The starting design was a nanobody of 118 residues, modelled against a Roadblock/LAMTOR2 domain-containing protein from Gammaproteobacteria, which it met with all three CDR loops and part of its framework.

Target sequence: MGSTAGSVNAAAAITSDGMIIASVLQDGVDADRFAAMSASLLALAEREINEIQRGRLRQLLIEGTEGAVLLVQAGSDAVLAVSAEPNALIGKVFLEARRAAGKLQECLADGE

Starting nanobody: QVQLQESGGGLVQAGGSLRLSCTTSGFTSPLIAVSWFRQAPGEEREFVGRILVNIGRTRYADSVKGRFTISRDNAKNTFYLQMNSLKTEDTAVYYCAAVDYGSLEYYWGQGTQVTVSS

This is the structural model for those sequences.
């Protein structure tokens, strides 16, 4: 996931309760803290979407001045977090993240 | 080159126990999960259990829950399926499969035969 040259260079797969499944994160990023914060943000976003009656949360985009983080639901058990550079084509990042989250969901759904 | 190799299969009487091993090699990115599947003749491949490698969290099919346990050795390249209280319906070829972070694809072993006699 984060090992390919090009489109994604920082990523984490996280359980819905905030535990790191696997990650490739930038130097200086605390993986456990990042996972816990991501799970908390998604829980709040899920409640917001439900409150305004827009179904279930699919993804959350967090845009900063130096790039973005996209959190994508991978079924009920996991979340894929990907980091985008400031000048990245955000539409391409979305497509790649959704594809990877789909694969992650399939891997983890066996036996459901 | 990624390789998974199962071992430890054989013939065992109902009520007995058997431990299968799965040795992994050649992965260039972290493992996400290792799973065991089984396939009886004429049947579709069936999920048995899974371990999330980094955190050790496991999940089992209802048919084996309480009887089968997945674990990992300290060298971190071998995974075990401990099968207790075996029944004739557990007869199958058992496969281990692994998913790594880099590909998010299953890699499969060749399988090992388990035969439970009454």

With each chain numbered sequentially, not by an antibody scheme, CDR1 and CDR2 lay along the target's stretch from Asp17 to Ile21. In CDR3, Tyr101 rested against the target's N-terminus and strand residues, while its neighbors followed the target helix bearing Lys103 and Cys107. CDR2 arginines and framework phenylalanines met the end of that helix and the acidic tail beyond it. All structures and changes in binding described here were computed, and none was measured. Each candidate was made from, and compared with, the best design up to that point, called the baseline.

The first candidate combined R57K and Y106M. In CDR2, Arg57 had formed a salt bridge with the target's Asp17, and in CDR3, Tyr106 had hydrogen-bonded to the target's Asp110 and Cys107 backbone. The pair was predicted to bind far more weakly. No reliable pose emerged, so the cost could not be divided between lysine's shorter reach and the missing phenol.

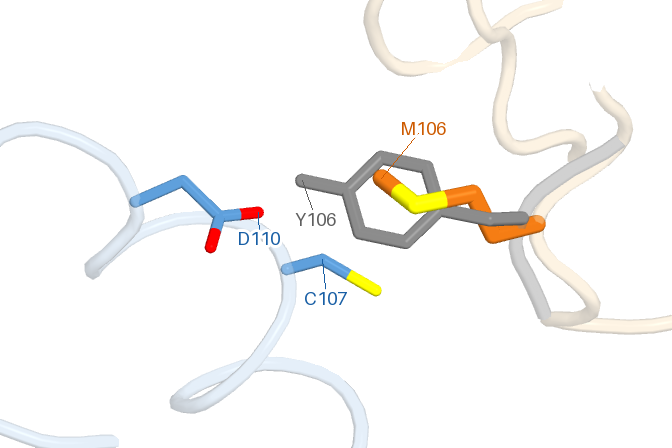
Y106M, laid onto the earlier pose near target Cys107 and Asp110, with the old side chain in gray, the new one in orange and target residues in blue. These views use one predicted model apiece and draw its polar contacts as dashes; the description keeps to bonds found in a majority of the models.

R50L and R59K replaced two CDR2 arginines. Arg50 had hydrogen-bonded to the backbone of the target's Leu108, and Arg59 had paired with the target's Glu112. The calculation strongly disfavored this candidate and could not place it with confidence. A leucine side chain cannot donate a hydrogen bond, which may have mattered, although neither replacement was tested alone.

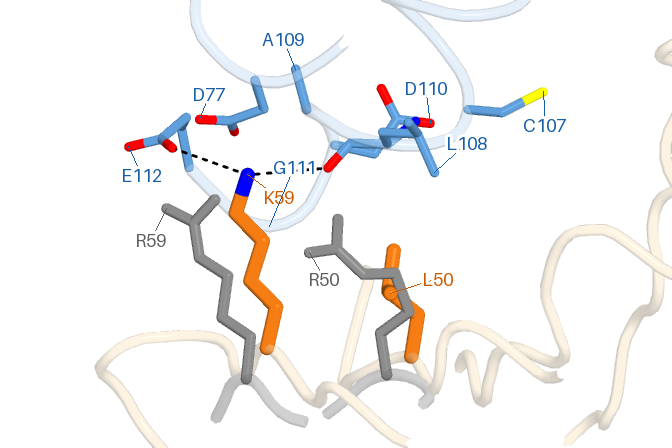
R50L and R59K beside target Asp77 and the segment from Cys107 to Glu112.

The single replacement I55N altered a CDR2 residue that had rested against the target's Met19. Its predicted effect was strongly negative. The binding geometry became uncertain, but the result suggested that a polar amide was a poor substitute for a branched hydrocarbon beside methionine.

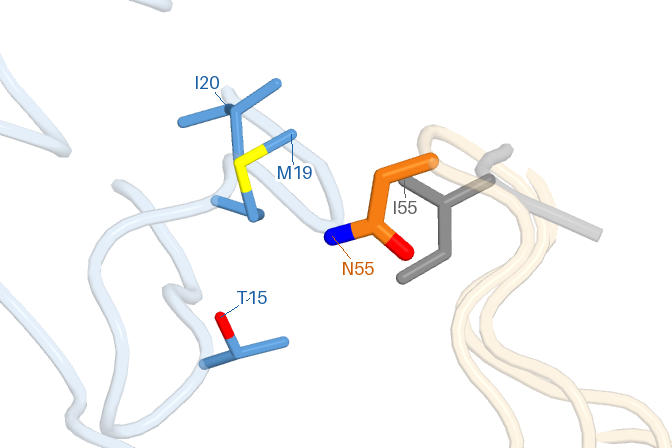
I55N with target Thr15, Met19 and Ile20.

In CDR1, A33L enlarged an alanine that had made no consistent contact with the target. This candidate was predicted to bind more tightly and became the baseline. Leu33 reached the target's Cys107, while the binder's Tyr106 lost its hydrogen bond to that residue's backbone. Added nonpolar contact with the helix probably outweighed the loss.

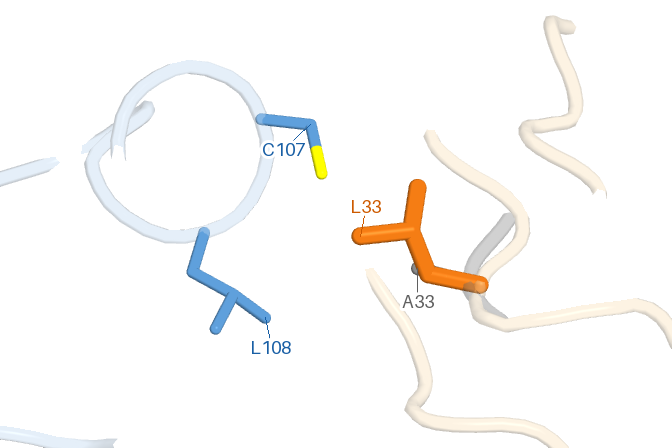
A33L next to target Cys107 and Leu108.

With Leu33 in place, R50E was combined with Y101L. Arg50 had bonded to the target's Leu108 backbone, and Tyr101 had covered target Met1, Ala11, Ala12 and Ala22 to Val24, hydrogen-bonding to the backbone at Ala11 and Ala12. The combination was computed to be highly unfavorable. Glu50 only grazed the helix and Leu101 kept just target Ala22 and Ser23, although binder Pro30 and Ile55 gained contacts. Either a carboxylate near backbone carbonyls and an acidic tail or the loss of the broad ring could have been responsible.

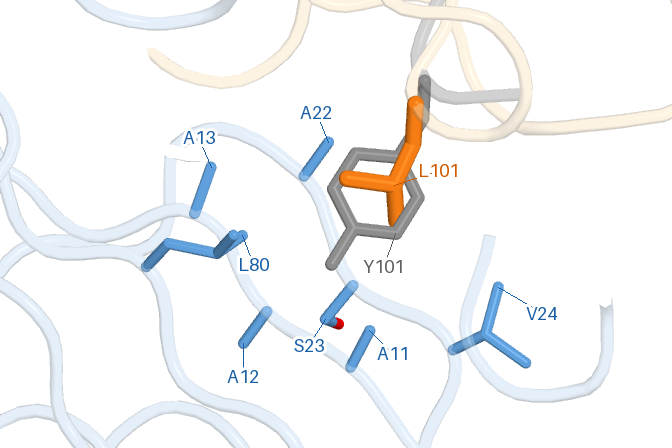
Y101L among target Ala11 to Ala13, Ala22 to Val24 and Leu80.

Another candidate paired N54F with Y101W, changing the same tyrosine along with a CDR2 asparagine that had hydrogen-bonded to the target's Ile20 backbone. Predicted binding was essentially unchanged, and the baseline was kept. Phe54 lay against target Ile20 and Ile21, while Trp101 extended to target Ala13 and Leu80 without the tyrosine's hydrogen bonds. New nonpolar contact may have roughly balanced the polar interactions given up.

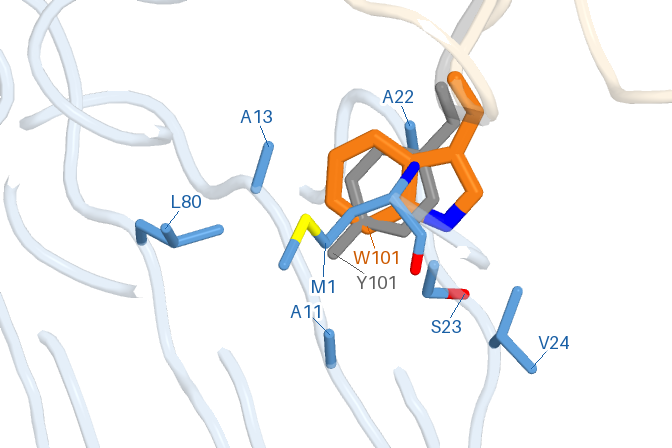
Y101W with target Met1, Ala11, Ala13, Ala22 to Val24 and Leu80.

R59T and G102N came next. In this baseline, Arg59 had formed salt bridges with target Asp77 and Glu112 and bonded to the Leu108 backbone, whereas Gly102 in CDR3 had only brushed target Met1. The predicted effect was negative. Thr59 scarcely reached target Gly111, Asn102 skimmed the target's N-terminus, and the binder's Tyr101 lost its bond to target Ala12. Lost charge pairing and a disturbed CDR3 backbone were both plausible causes.

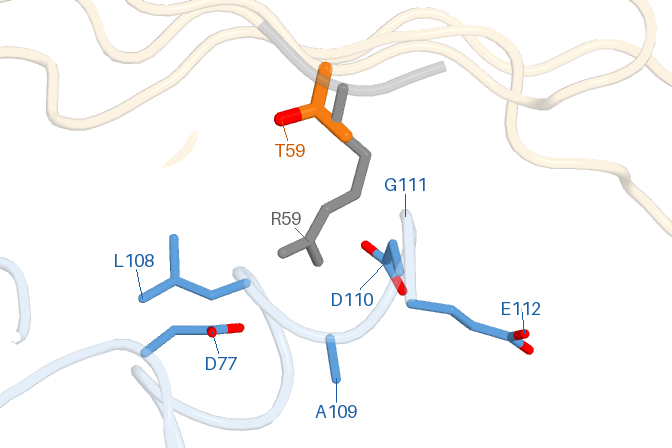
R59T near target Asp77 and Leu108 to Glu112.

I32F and L104W introduced aromatic rings into CDR1 and CDR3. Ile32 had touched the target's Ile21 and Leu104, while the binder's own Leu104 had lain against target Ala100 and Lys103. Much weaker binding was predicted. No dependable model of the complex resulted, so crowding by one or both larger side chains remained a conjecture.

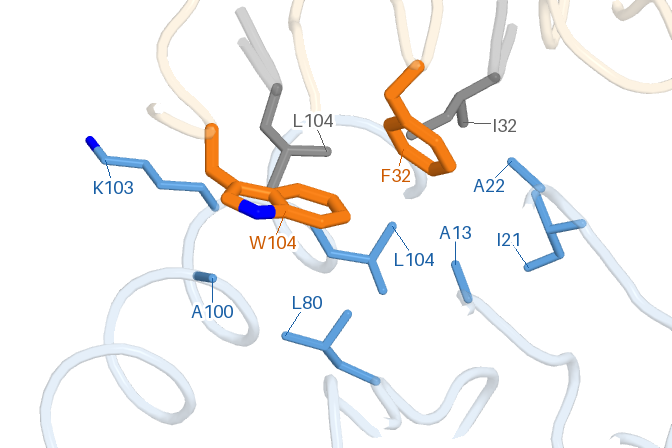
Binder replacements I32F and L104W with target residues including Ile21, Ala100, Lys103 and Leu104.

N54L and G102S revisited the asparagine bonded to target Ile20 and the glycine beside target Met1. This pair was heavily disfavored by the calculation. Leu54 contacted target Ile20 and Ile21, as phenylalanine had, and Ser102 stayed in marginal contact with Met1. The contacts did not explain so large a penalty, although the loop may have needed the conformational freedom of glycine.

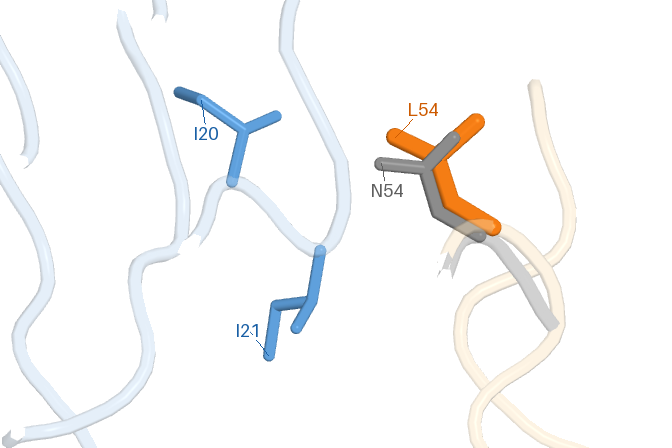
N54L beside target Ile20 and Ile21.

Y101W was then combined with R59N, replacing both the tyrosine on the target's strands and the arginine that had bridged target Asp77 and Glu112. The computed effect was about neutral, and neither replacement was carried forward. Trp101 again reached target Ala13 and Leu80, and Asn59 hydrogen-bonded to the target's Gly111 backbone. The salt bridges thus appeared dispensable in this setting, though a gain at one position could have masked a loss at the other.

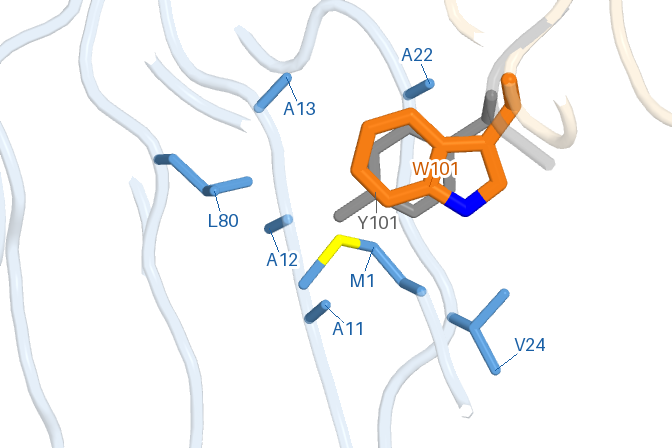
Y101W among target Met1, Ala11 to Ala13, Ala22, Val24 and Leu80.

E105D and Y106F changed adjacent CDR3 residues. Glu105 had formed a salt bridge with the target's Lys103, and Tyr106 a hydrogen bond with its Asp110. Together the replacements were computed to be very unfavorable. Both interactions disappeared, leaving Phe106 against target Cys107 and Asp105 hardly touching it. The length of the acid, the tyrosine hydroxyl or both seemed to matter for reaching these charged partners.

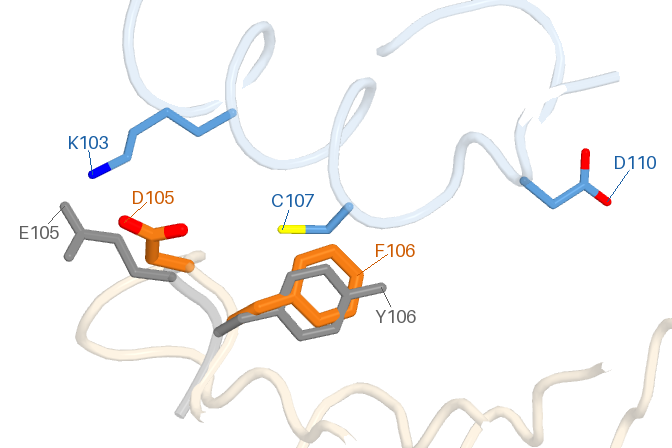
E105D and Y106F with target Lys103, Cys107 and Asp110.

In CDR2, L52Q and R57L replaced a leucine at the fringe of target Leu108 and the arginine paired with target Asp17. The candidate was expected to bind far more weakly, and its position on the target was unresolved. Leucine could not have preserved the salt bridge, but a cost from the more polar residue at position 52 was also possible.

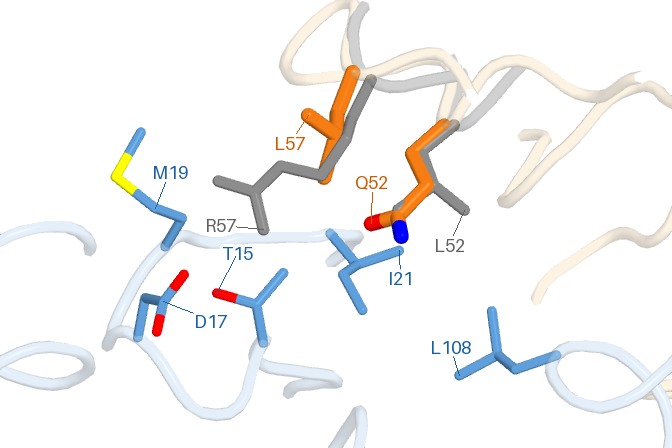
L52Q and R57L near target Thr15, Asp17, Met19, Ile21 and Leu108.

I32V was tried together with V53P. Ile32 had contacted the target's Ile21 and Leu104, whereas Val53 in CDR2 had no stable partner there. The calculation favored this candidate, which became the baseline with Leu33 retained. Val32 kept only Ile21, and Pro53 made no steady contact. Elsewhere, binder Pro30, Leu33 and Ile55 gained contacts with target Val24, Leu108 and Ile20, respectively, while Tyr101 lost its bond to target Ala11 and its contact with Ser23. A smaller side chain or a stiffer CDR2 may have let the loops settle differently.

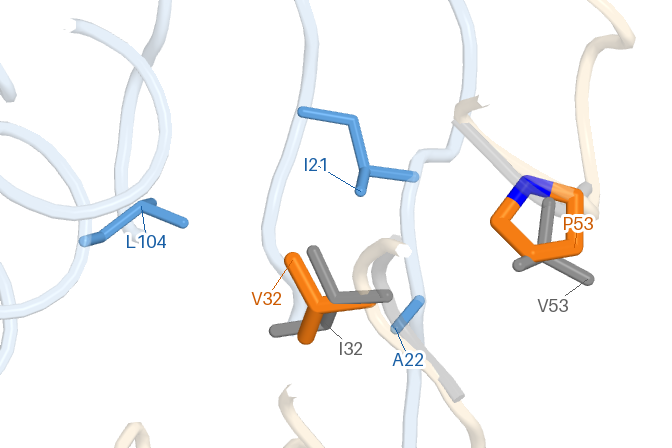
I32V and V53P with target Ile21, Ala22 and Leu104.

On this baseline, I55F and R57Y replaced the isoleucine lying along target Met19 to Ile21 and the arginine bridging to target Asp17. The predicted effect was large and negative, and no trustworthy pose was obtained. As with the other candidates lacking Arg57, weakened pairing with the aspartate was a possible cause, but a ring at position 55 might also have fitted poorly.

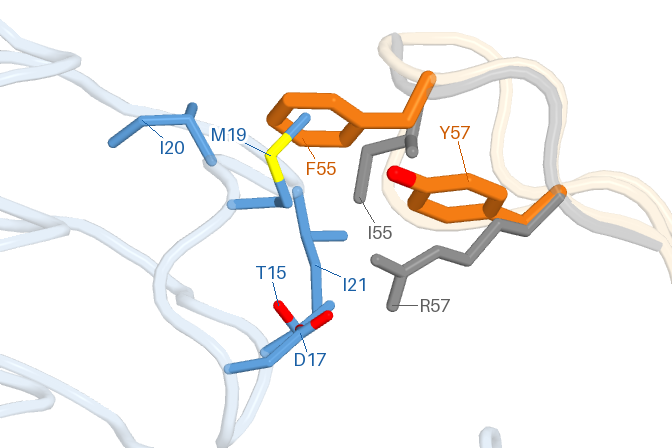
I55F and R57Y, laid onto the earlier pose beside target Thr15, Asp17 and Met19 to Ile21.

S103D and Y106L both fell in CDR3, where Ser103 had lightly touched the target's Lys103 and Tyr106 had bonded to its Asp110. The calculation strongly disfavored the pair. Without a secure pose, there was no evidence that the new aspartate reached the lysine. Removal of the tyrosine hydroxyl was a plausible contributor, being common to all the replacements at position 106.

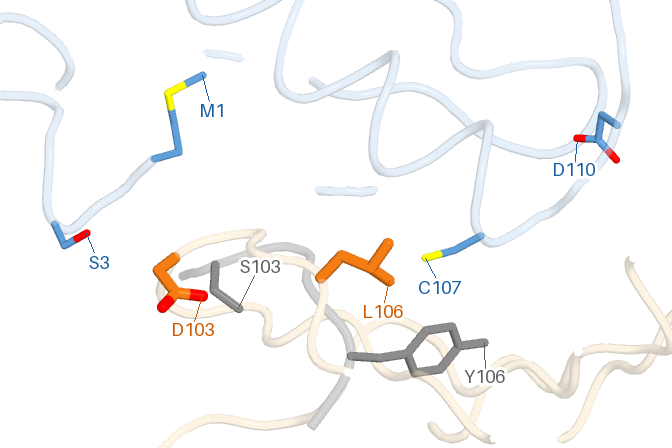
S103D and Y106L, laid onto the earlier pose with target Met1, Ser3, Cys107 and Asp110.

L33S was combined with Y101F. Leu33 had lain against target Cys107 and Leu108, and Tyr101 had covered target Ala11 to Ala13, Ala22, Val24 and Leu80, by now without hydrogen bonds. The candidate was predicted to bind more tightly, and both replacements were kept. Phe101 occupied much the same patch, adding target Met1 and Ser23 and releasing Val24, while Ser33 had no lasting contact. Binder Arg59 gained a bond to the target's Asp110 backbone and Tyr106 a contact with its Cys107, although Ile55 drew away from target Ile20 and Ile21. Shedding an unpaired hydroxyl on a nonpolar surface may have helped, but the contribution of serine, at a position where leucine had earlier been favored, could not be separated.

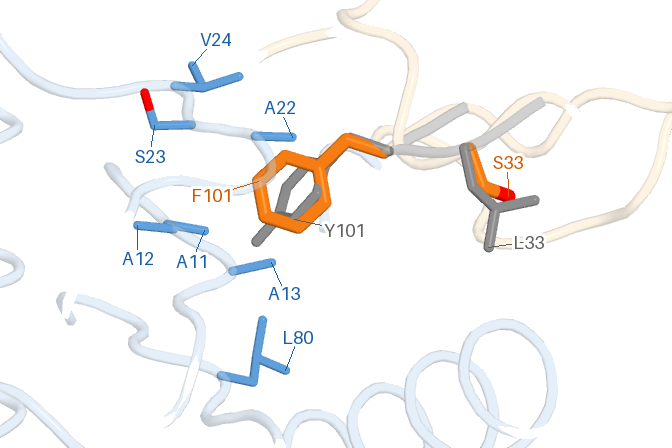
Y101F and L33S, shown with target Ala11 to Ala13, Ala22 to Val24 and Leu80.

This candidate was the best of the series. It differed from the start by I32V, A33S, V53P and Y101F, and was predicted to bind far more tightly than the starting nanobody.

Final nanobody: QVQLQESGGGLVQAGGSLRLSCTTSGFTSPLVSVSWFRQAPGEEREFVGRILPNIGRTRYADSVKGRFTISRDNAKNTFYLQMNSLKTEDTAVYYCAAVDFGSLEYYWGQGTQVTVSS

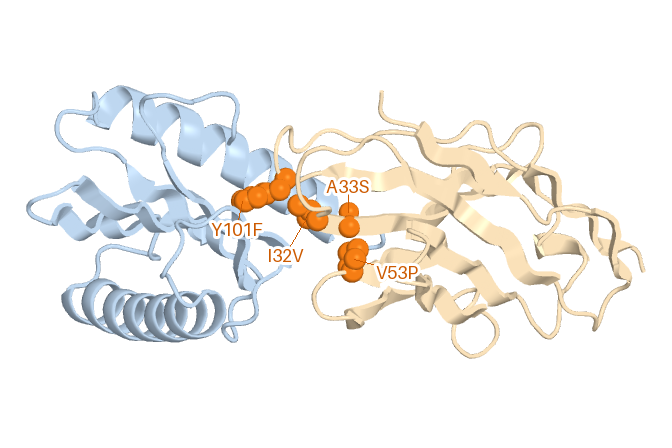
The whole final complex, with the target in pale blue, the binder in pale orange and the side chains that differ from the start as orange spheres.

Taken together, the predictions favored a binder with nonpolar contacts on the target's strands and well-placed polar groups around them. Binder position 101 suited an aromatic ring over the alanine-rich patch and target Leu80, with phenylalanine in the best design and tryptophan apparently tolerated. Position 55 favored isoleucine over a polar amide beside target Met19, a preference tested in isolation. The best design also kept Arg57 for target Asp17, Arg50 for the target's Leu108 backbone, Glu105 for its Lys103 and Tyr106 for its Asp110, along with the binder's aliphatic Leu104 and flexible Gly102. Valine at 32 and proline at 53 were favored as a pair, while positions 33, 54 and 59 accepted more than one kind of side chain in some combinations.

The calculations argued against shortening or neutralizing the polar side chains at binder positions 50, 57, 105 and 106, giving up the ring at 101, replacing the glycine at 102, or placing bulky aromatics at 32, 55 and 104. Because these warnings came from paired replacements, each applied more firmly to the combination tested than to any single residue.